Engineer: The target is a MoaD/ThiS family protein from a Chloroflexota bacterium.

Target sequence: MRSRWSLRGDLVRYFDGGDDLRSPEVHMERSMALVFIPALMRPRTGGKDRVEVEGRTLRQVIENLDQMFPGMKALIVTDGGLSPGVALAVNGEPTEEGLLMDVPEGAEVQILPAIGGG

Starting minibinder sequence: SKRAEIRRARERYRRRFREAVEKNDRAHAKILEKYASAIRQGRLTERAYARMLRELARAWREFQAAVRRLRQ

Structure prediction before any mutation:
């Protein structure tokens, strides 16, 4: 998406002063996943083997993980898809849909080395 | 209750899946460490690289087989 969709449409917030431009659902829809970091990527997370990350899709989780630890997205995503040699799973379900896969609240997300796989 | 039974089954599956992932992670790390010196020194030959990739692919296939068994 090139920019914000429509500033006037976002002002559809018939709220009484514009002091909260986000809907309450954004707060109530916070979704946290536990992301398991493979050994080869742990130097980028300060040695942590698991990290709690907000997100409702794998893409969101990876983007938020990268905000916490810059450089992680570049390892996992190439040209808008999974990097060669990387696989992902959610609650033990390997992704068939790539980065659009839903991540339910409390999910376990695995970043897997799959080098040479295929 | 049925809800509790389902939750326990999901927890068991998640635990066993994590164990398979940890084994796969260790296998990949061990293989890459075997070649680490040559990689760091820029001396990994094309034949050694191909061998390393075959070892990694085998580890991945073993992981996939383990996951298939868990899903049965």
């Amino acid at each position: 998406m090139r920019s914000r969709w429509s500033l006037r449409g976002d002002l559809v917030r018939y709220f009484d002063g514009g002091d909260d431009l986000r809907s309450p659902e954004v707060h109530m829809e916070r979704s946290m996943a536990l992301v398991f970091i493979p050994a080869l990527m742990r130097p980028r997370t300060g040695g942590k083997d698991r990290v709690e990350v907000e997100g409702r899709t794998l893409r969101q989780v990876i983007e938020n993980l990268d905000q916490m630890f810059p450089g992680m997205k570049a390892l996992i995503v190439t040209d808008g898809g999974l990097s060669p040699g990387v696989a992902l799973a959610v609650n033990g379900e390997p992704t068939e849909e790539g980065l659009l896969m839903d991540v339910p609240e409390g999910a376990e997300v695995q970043i897997l080395p799959a080098i040479g796989g295929g | 209750s049925k809800r509790a039974e389902i939750r326990r089954a999901r927890e068991r599956y998640r635990r066993r899946f994590r164990e398979a992932v940890e084994k796969n992670d260790r296998a990949h790390a061990k293989i890459l460490e075997k070649y680490a010196s040559a990689i760091r020194q820029g001396r990994l030959t094309e034949r050694a690289y191909a061998r390393m990739l075959r070892e990694l692919a085998r580890a991945w296939r073993e992981f996939q087989a383990a996951v298939r068994r868990l899903r049965q």

Analyst: Every structure and binding outcome here is computed rather than measured.

Engineer: Is the variant with glutamine in place of the binder's Leu53 expected to bind worse?

Analyst: No, about equally. Either side chain, on the binder's second helix, only grazes the target's Ile115, so there is probably little hydrophobic contact to lose. The starting sequence remains the working design.

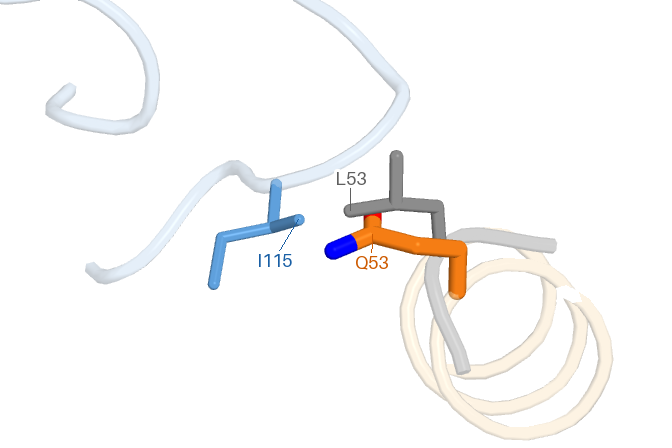
Glutamine in place of Leu53 near the target's Ile115, with the old side chain gray, the new one orange and the target blue. These views use one predicted model apiece and draw its polar contacts as dashes; only those that persist from model to model count as bonds in the text.

Engineer: Do lysine in place of Arg47, leucine in place of Phe63 and methionine in place of Gln64 undermine the working design?

Analyst: No, they improve predicted binding, and all three carry forward. None of these new second-helix residues holds a steady target contact, and position 63 gives up its packing against the target's Leu112. Elsewhere, the binder's Arg14 gains a hydrogen bond to the target's Gly106 backbone and a salt bridge to Glu108, while the binder's Glu22 pairs with Arg50. The binder's Asn24 loses its hydrogen bond to Pro113, and its Trp60 leaves Ala87. The gain may be indirect, and no single edit can be credited.

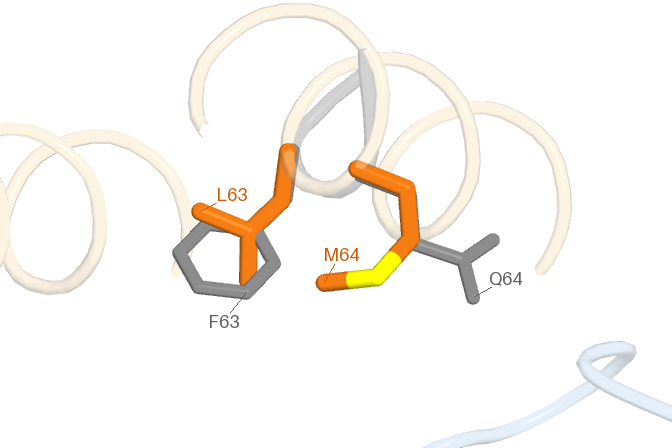
Leucine in place of Phe63 and methionine in place of Gln64, with the old binder laid onto the new pose and no target residue close enough to draw.

Engineer: Do asparagine in place of Tyr13, glutamate in place of Arg18 and phenylalanine in place of Ala57 compromise recognition?

Analyst: Yes, predicted recognition suffers badly, with no reliable bound arrangement, so they are dropped. On the first helix, Tyr13 normally rests against the target's Gly92 and hydrogen-bonds to its backbone, while Arg18 lies against Phe36 and pairs with Glu108. Glutamate could repel that acidic partner, though the other edits may matter too. Ala57 only skims the target's Ile115 and Gly116.

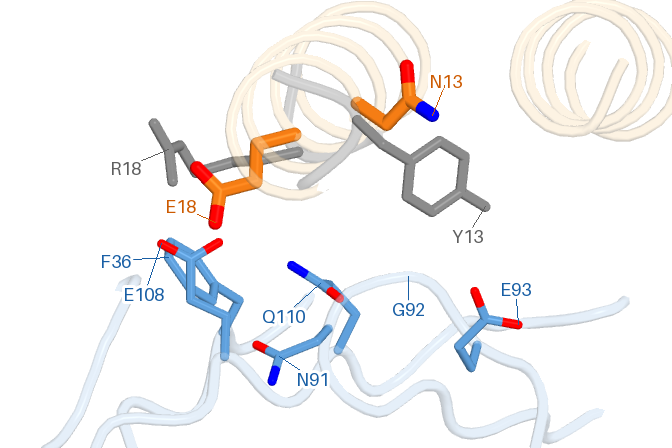
Glutamate in place of Arg18 and asparagine in place of Tyr13, laid onto the earlier pose near the target's Phe36, Gly92 and Glu108.

Engineer: Is binding worse or better with isoleucine in place of Arg14, glutamine in place of Asp25 and lysine in place of Ala57?

Analyst: Worse, by the prediction, so the working design stands. Isoleucine still touches the target's Asn91 and Glu108 but cannot make arginine's hydrogen bonds or salt bridge. Glutamine keeps a hydrogen bond to the target's Ala39 backbone but loses the salt bridge to Arg42. Lysine settles against the target's Ile115. The lost charge pairs plausibly outweigh that packing.

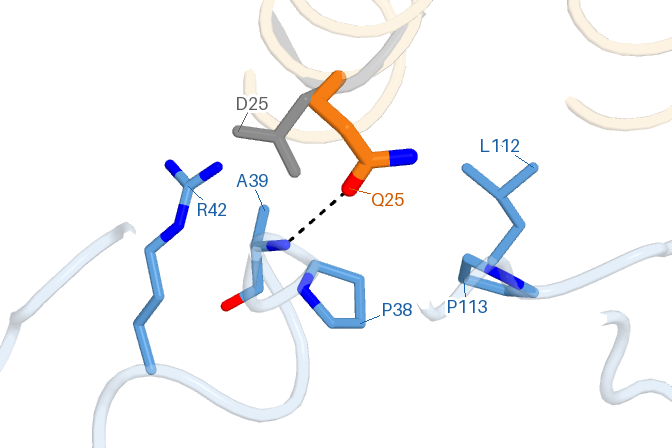
Glutamine in place of Asp25, near the target's Pro38, Ala39 and Arg42.

Engineer: Does a variant with threonine in place of Phe17, tyrosine in place of Arg18 and alanine in place of Leu56 bind more strongly?

Analyst: No, it is predicted to be far weaker, with no dependable pose, and is set aside. Phe17 ordinarily covers the target's Ala89, Gly92 and Gln110, and Leu56 leans on Ile115. Shrinking both while removing Arg18's charge could weaken several parts of the interface at once.

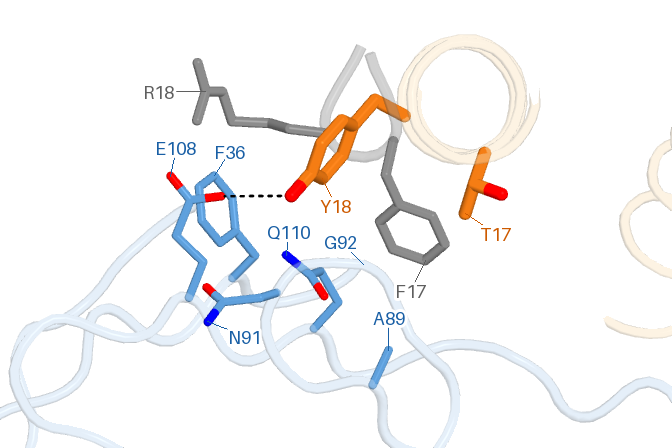
Tyrosine in place of Arg18 and threonine in place of Phe17, near the target's Phe36, Ala89, Glu108 and Gln110.

Engineer: Should lysine in place of Arg14, valine in place of Arg18 and tyrosine in place of Arg71 go into affinity maturation?

Analyst: No, predicted binding falls sharply and the pose becomes uncertain. Arg14 and Arg18 both pair with the target's Glu108. Arg71, near the binder's C-terminus, pairs with the target's Glu93 and hydrogen-bonds to the Gly92 backbone. Only lysine keeps the charge, and it has less hydrogen-bonding capacity than arginine, so these acidic sites are probably poorly matched.

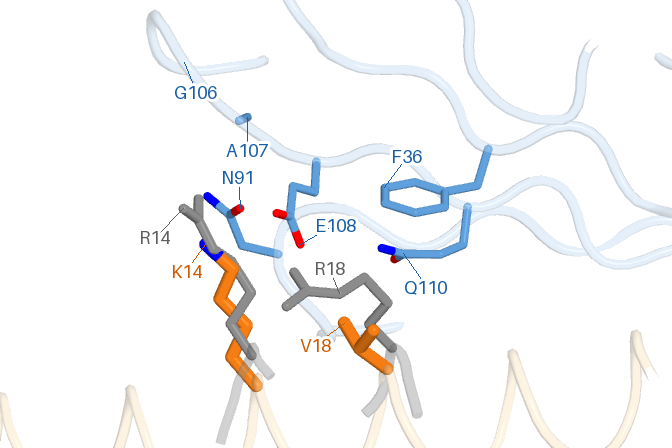
Lysine in place of Arg14 and valine in place of Arg18, near the target's Phe36, Asn91, Gly106 and Glu108.

Engineer: Will the variant with lysine in place of Gly42, alanine in place of Leu56 and leucine in place of Arg71 bind worse?

Analyst: Yes, much worse in the model, so it is discarded. Leucine loses Arg71's links to the target's Gly92 and Glu93, while alanine still meets Ile115, with a smaller side chain. Position 42, in the binder's loop, has no lasting contact either way, though replacing glycine might strain the turn. Any of these could contribute.

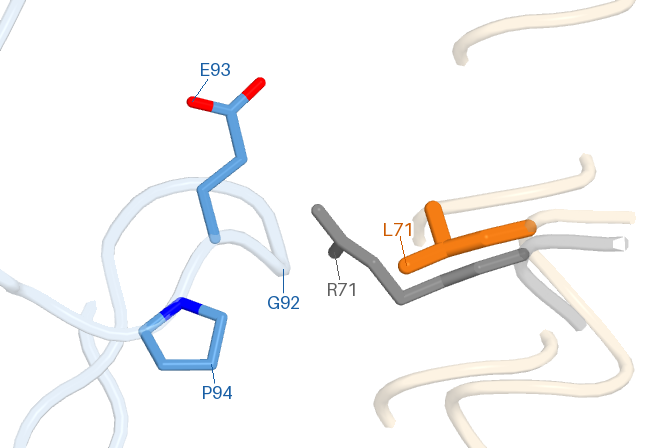
Leucine in place of Arg71, near the target's Gly92, Glu93 and Pro94.

Engineer: Do arginine in place of Lys30, lysine in place of Glu46 and alanine in place of Leu56 undermine the working design?

Analyst: Yes, predicted binding drops steeply, and none is kept. Positions 30 and 46 hold no steady target contact before or after, and alanine still touches the target's Ile115. The binder's Trp60 regains Ala87, but its Arg14 and Glu22 lose their salt bridges. Leucine's bulk may help seat the binder, although this variant doesn't isolate it.

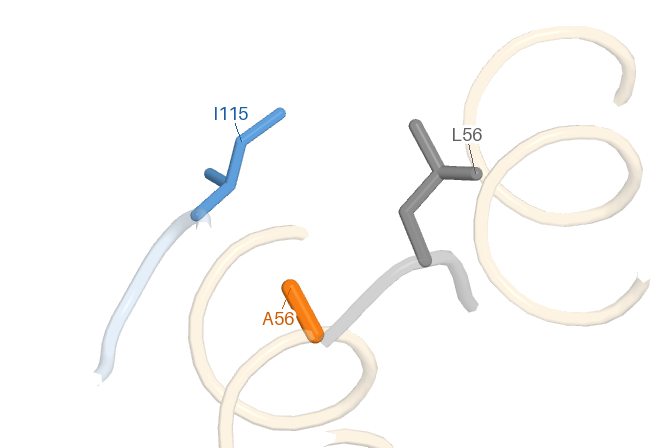
Alanine in place of Leu56, beside the target's Ile115.

Engineer: Does glutamine in place of Phe17 compromise recognition?

Analyst: Yes, severely in the prediction, leaving no trustworthy pose, so Phe17 stays. Here one edit is enough. The target's small Ala89 and Gly92, beside Gln110, likely offer a shallow surface that suits a flat, nonpolar ring better than a flexible amide.

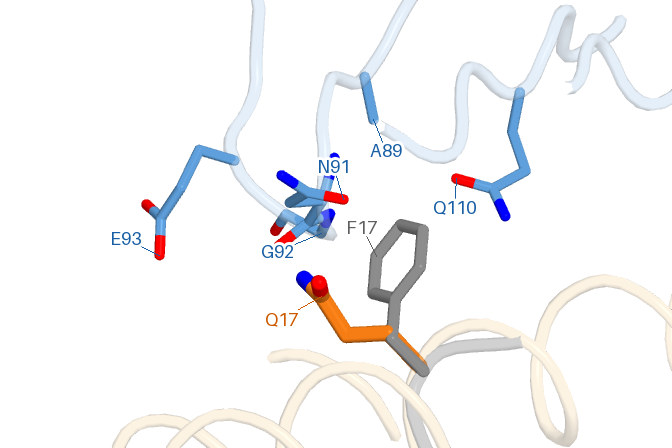
Glutamine in place of Phe17, laid onto the earlier pose near the target's Ala89, Gly92 and Gln110.

Engineer: Is binding worse or better with threonine in place of Tyr13, glutamine in place of Phe17 and phenylalanine in place of Trp60?

Analyst: Far worse, as computed, with no settled pose, and the edits are dropped. Trp60 normally spreads across the target's Leu112, Pro113 and Ala114, and a smaller ring might cover less. But glutamine at 17 is very damaging alone, so this says little about positions 13 and 60.

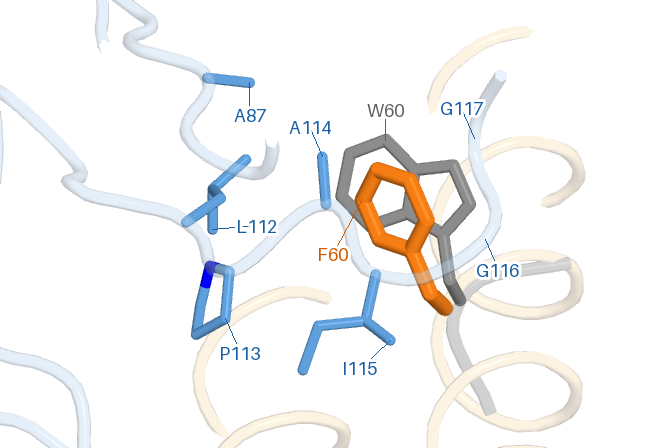
Phenylalanine in place of Trp60, laid onto the earlier pose near the target's Leu112, Pro113 and Ala114.

Engineer: Is the variant with glutamate in place of Tyr49 a stronger binder?

Analyst: No, it is predicted to be equivalent, and the working design is unchanged. Neither residue at this second-helix position engages the target steadily, which probably explains the tolerance.

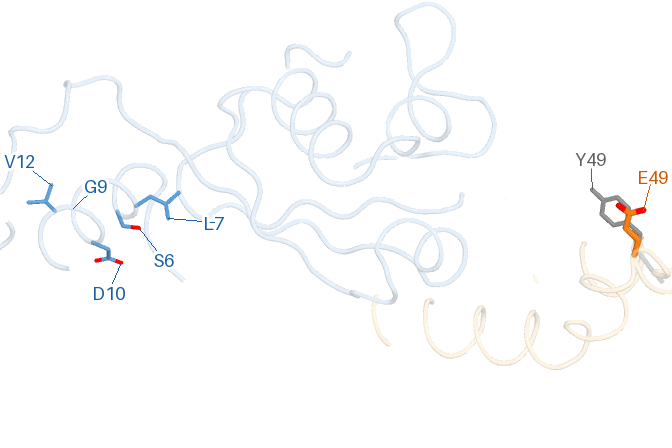
Glutamate in place of Tyr49, with the target's Ser6, Leu7, Gly9, Asp10 and Val12.

Engineer: Should tyrosine in place of Phe17, glutamine in place of Glu46 and asparagine in place of Leu56 go into affinity maturation?

Analyst: No, they are expected to weaken binding greatly, and no convincing pose emerges. Tyrosine adds a hydroxyl to the ring that covers the target's Ala89, and asparagine puts a polar group where leucine meets Ile115. Either could be unfavorable. Glu46 has no regular target contact to lose.

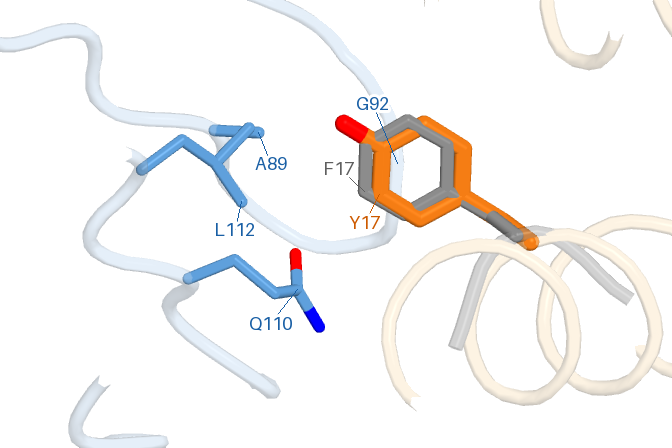
Tyrosine in place of Phe17, near the target's Ala89, Gly92, Gln110 and Leu112.

Engineer: Is the variant with methionine in place of Asn24 going to bind worse?

Analyst: No, it is predicted to bind better and becomes the working design. Asn24, on the first helix, has no steady contact by this stage, whereas methionine brushes the target's Leu112 and Pro113. The binder's Ala57 also now nestles against Ile115. A flexible, nonpolar side chain may suit this hydrophobic stretch, though such light contact only partly explains the gain.

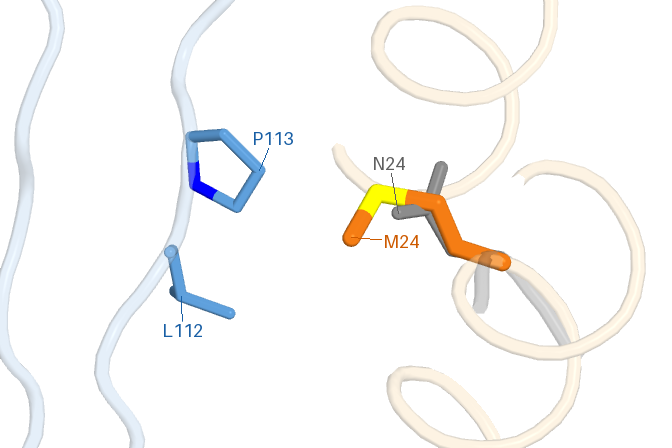
Methionine in place of Asn24, beside the target's Leu112 and Pro113.

Engineer: Do tyrosine in place of Phe17, methionine in place of Leu32 and phenylalanine in place of Met52 undermine the working design?

Analyst: Yes, predicted binding is far poorer and the pose unreliable, so they are left out. Leu32 normally sits against the target's Ala39 and Leu40, while Met52 has no steady contact. Both variants with tyrosine at 17 fare badly, suggesting its hydroxyl fits poorly, but each carries other edits.

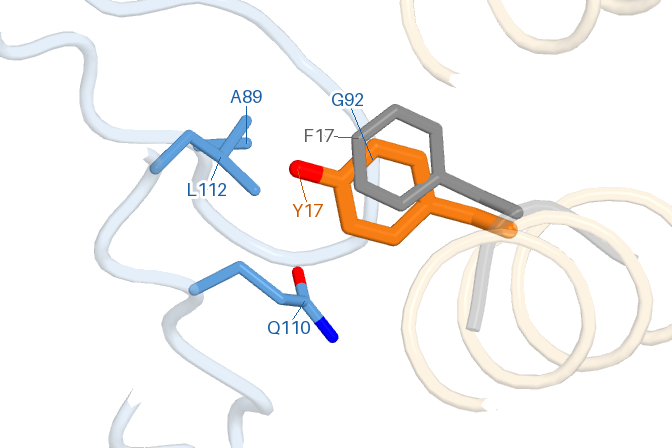
Tyrosine in place of Phe17, laid onto the earlier pose near the target's Ala89, Gly92 and Gln110.

Engineer: Does tyrosine in place of Arg18 compromise recognition?

Analyst: Yes, the predicted loss is large, and Arg18 stays. Tyrosine touches and hydrogen-bonds to the target's Glu108 and Gln110, but gives up the salt bridge and the contact with Phe36. The binder's Arg14 also loses its Gly106 hydrogen bond and Glu108 packing, and its Val21 slips off Gln110. Neutral hydrogen bonds apparently cannot replace arginine's charge and fit.

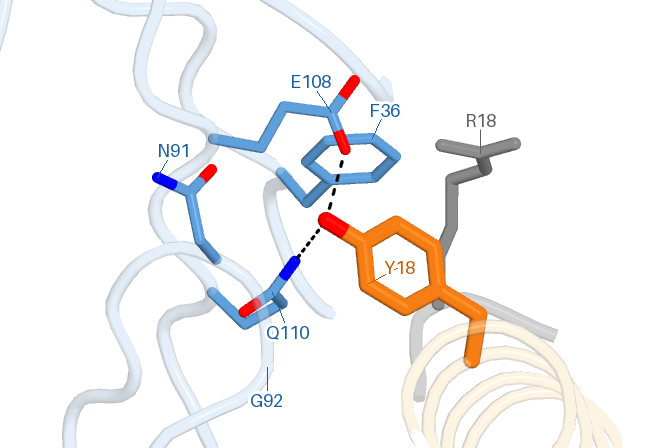
Tyrosine in place of Arg18, near the target's Phe36, Glu108 and Gln110.

Engineer: Is binding worse or better with glutamate in place of Leu53?

Analyst: Neither; predicted binding is about the same, so Leu53 remains. Glutamate, like leucine and glutamine, only skims the target's Ile115, suggesting this position is peripheral enough to accept a charge.

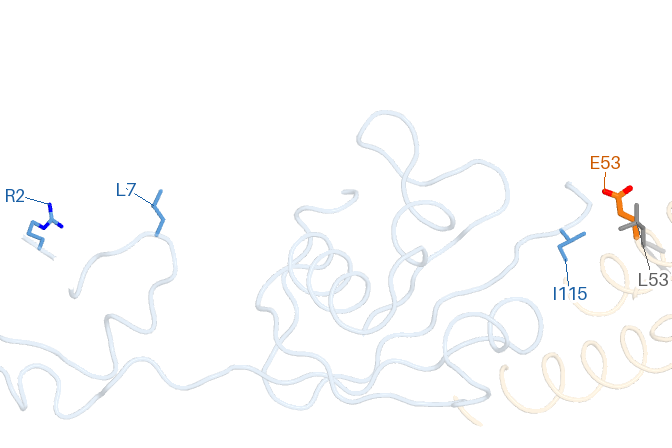
Glutamate in place of Leu53, near the target's Arg2, Leu7 and Ile115.

Engineer: Which design comes out best overall?

Analyst: The one carrying Met24, Lys47, Leu63 and Met64, which is predicted to bind far better than the start: SKRAEIRRARERYRRRFREAVEKMDRAHAKILEKYASAIRQGRLTEKAYARMLRELARAWRELMAAVRRLRQ

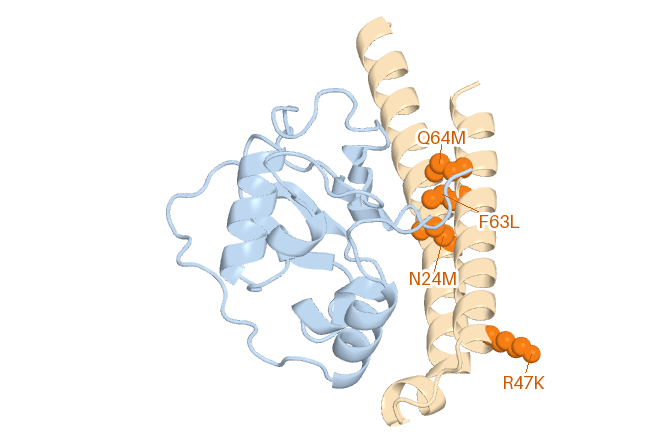
The final complex, with the target pale blue, the binder pale orange and side chains that differ from the start as orange spheres.

Engineer: What does this target want from a binder?

Analyst: The predictions favor a nonpolar aromatic ring at binder position 17, over the target's Ala89, Gly92 and Gln110, and arginine at 18, against Phe36 and Glu108. Single edits support both. They also favor methionine over asparagine at 24, near the target's Leu112 and Pro113.

Other preferences rest on combined edits or modelled contacts. The binder's Arg14, Glu22, Asp25 and Arg71 complement the target's Glu108, Arg50, Arg42 and Glu93, respectively, and its Tyr13 holds Gly92. Nonpolar packing comes from the binder's Leu32 on the target's Ala39 and Leu40, and from Val21, Leu56, Ala57 and Trp60 along the target's Gln110 to Ile115 stretch.

The predictions argue against polar replacements at 17, losing arginine at 18 and, less certainly, shrinking Leu56 or removing the other charge pairs. Binder positions 49 and 53 tolerate the polar replacements tried, with no predicted gain.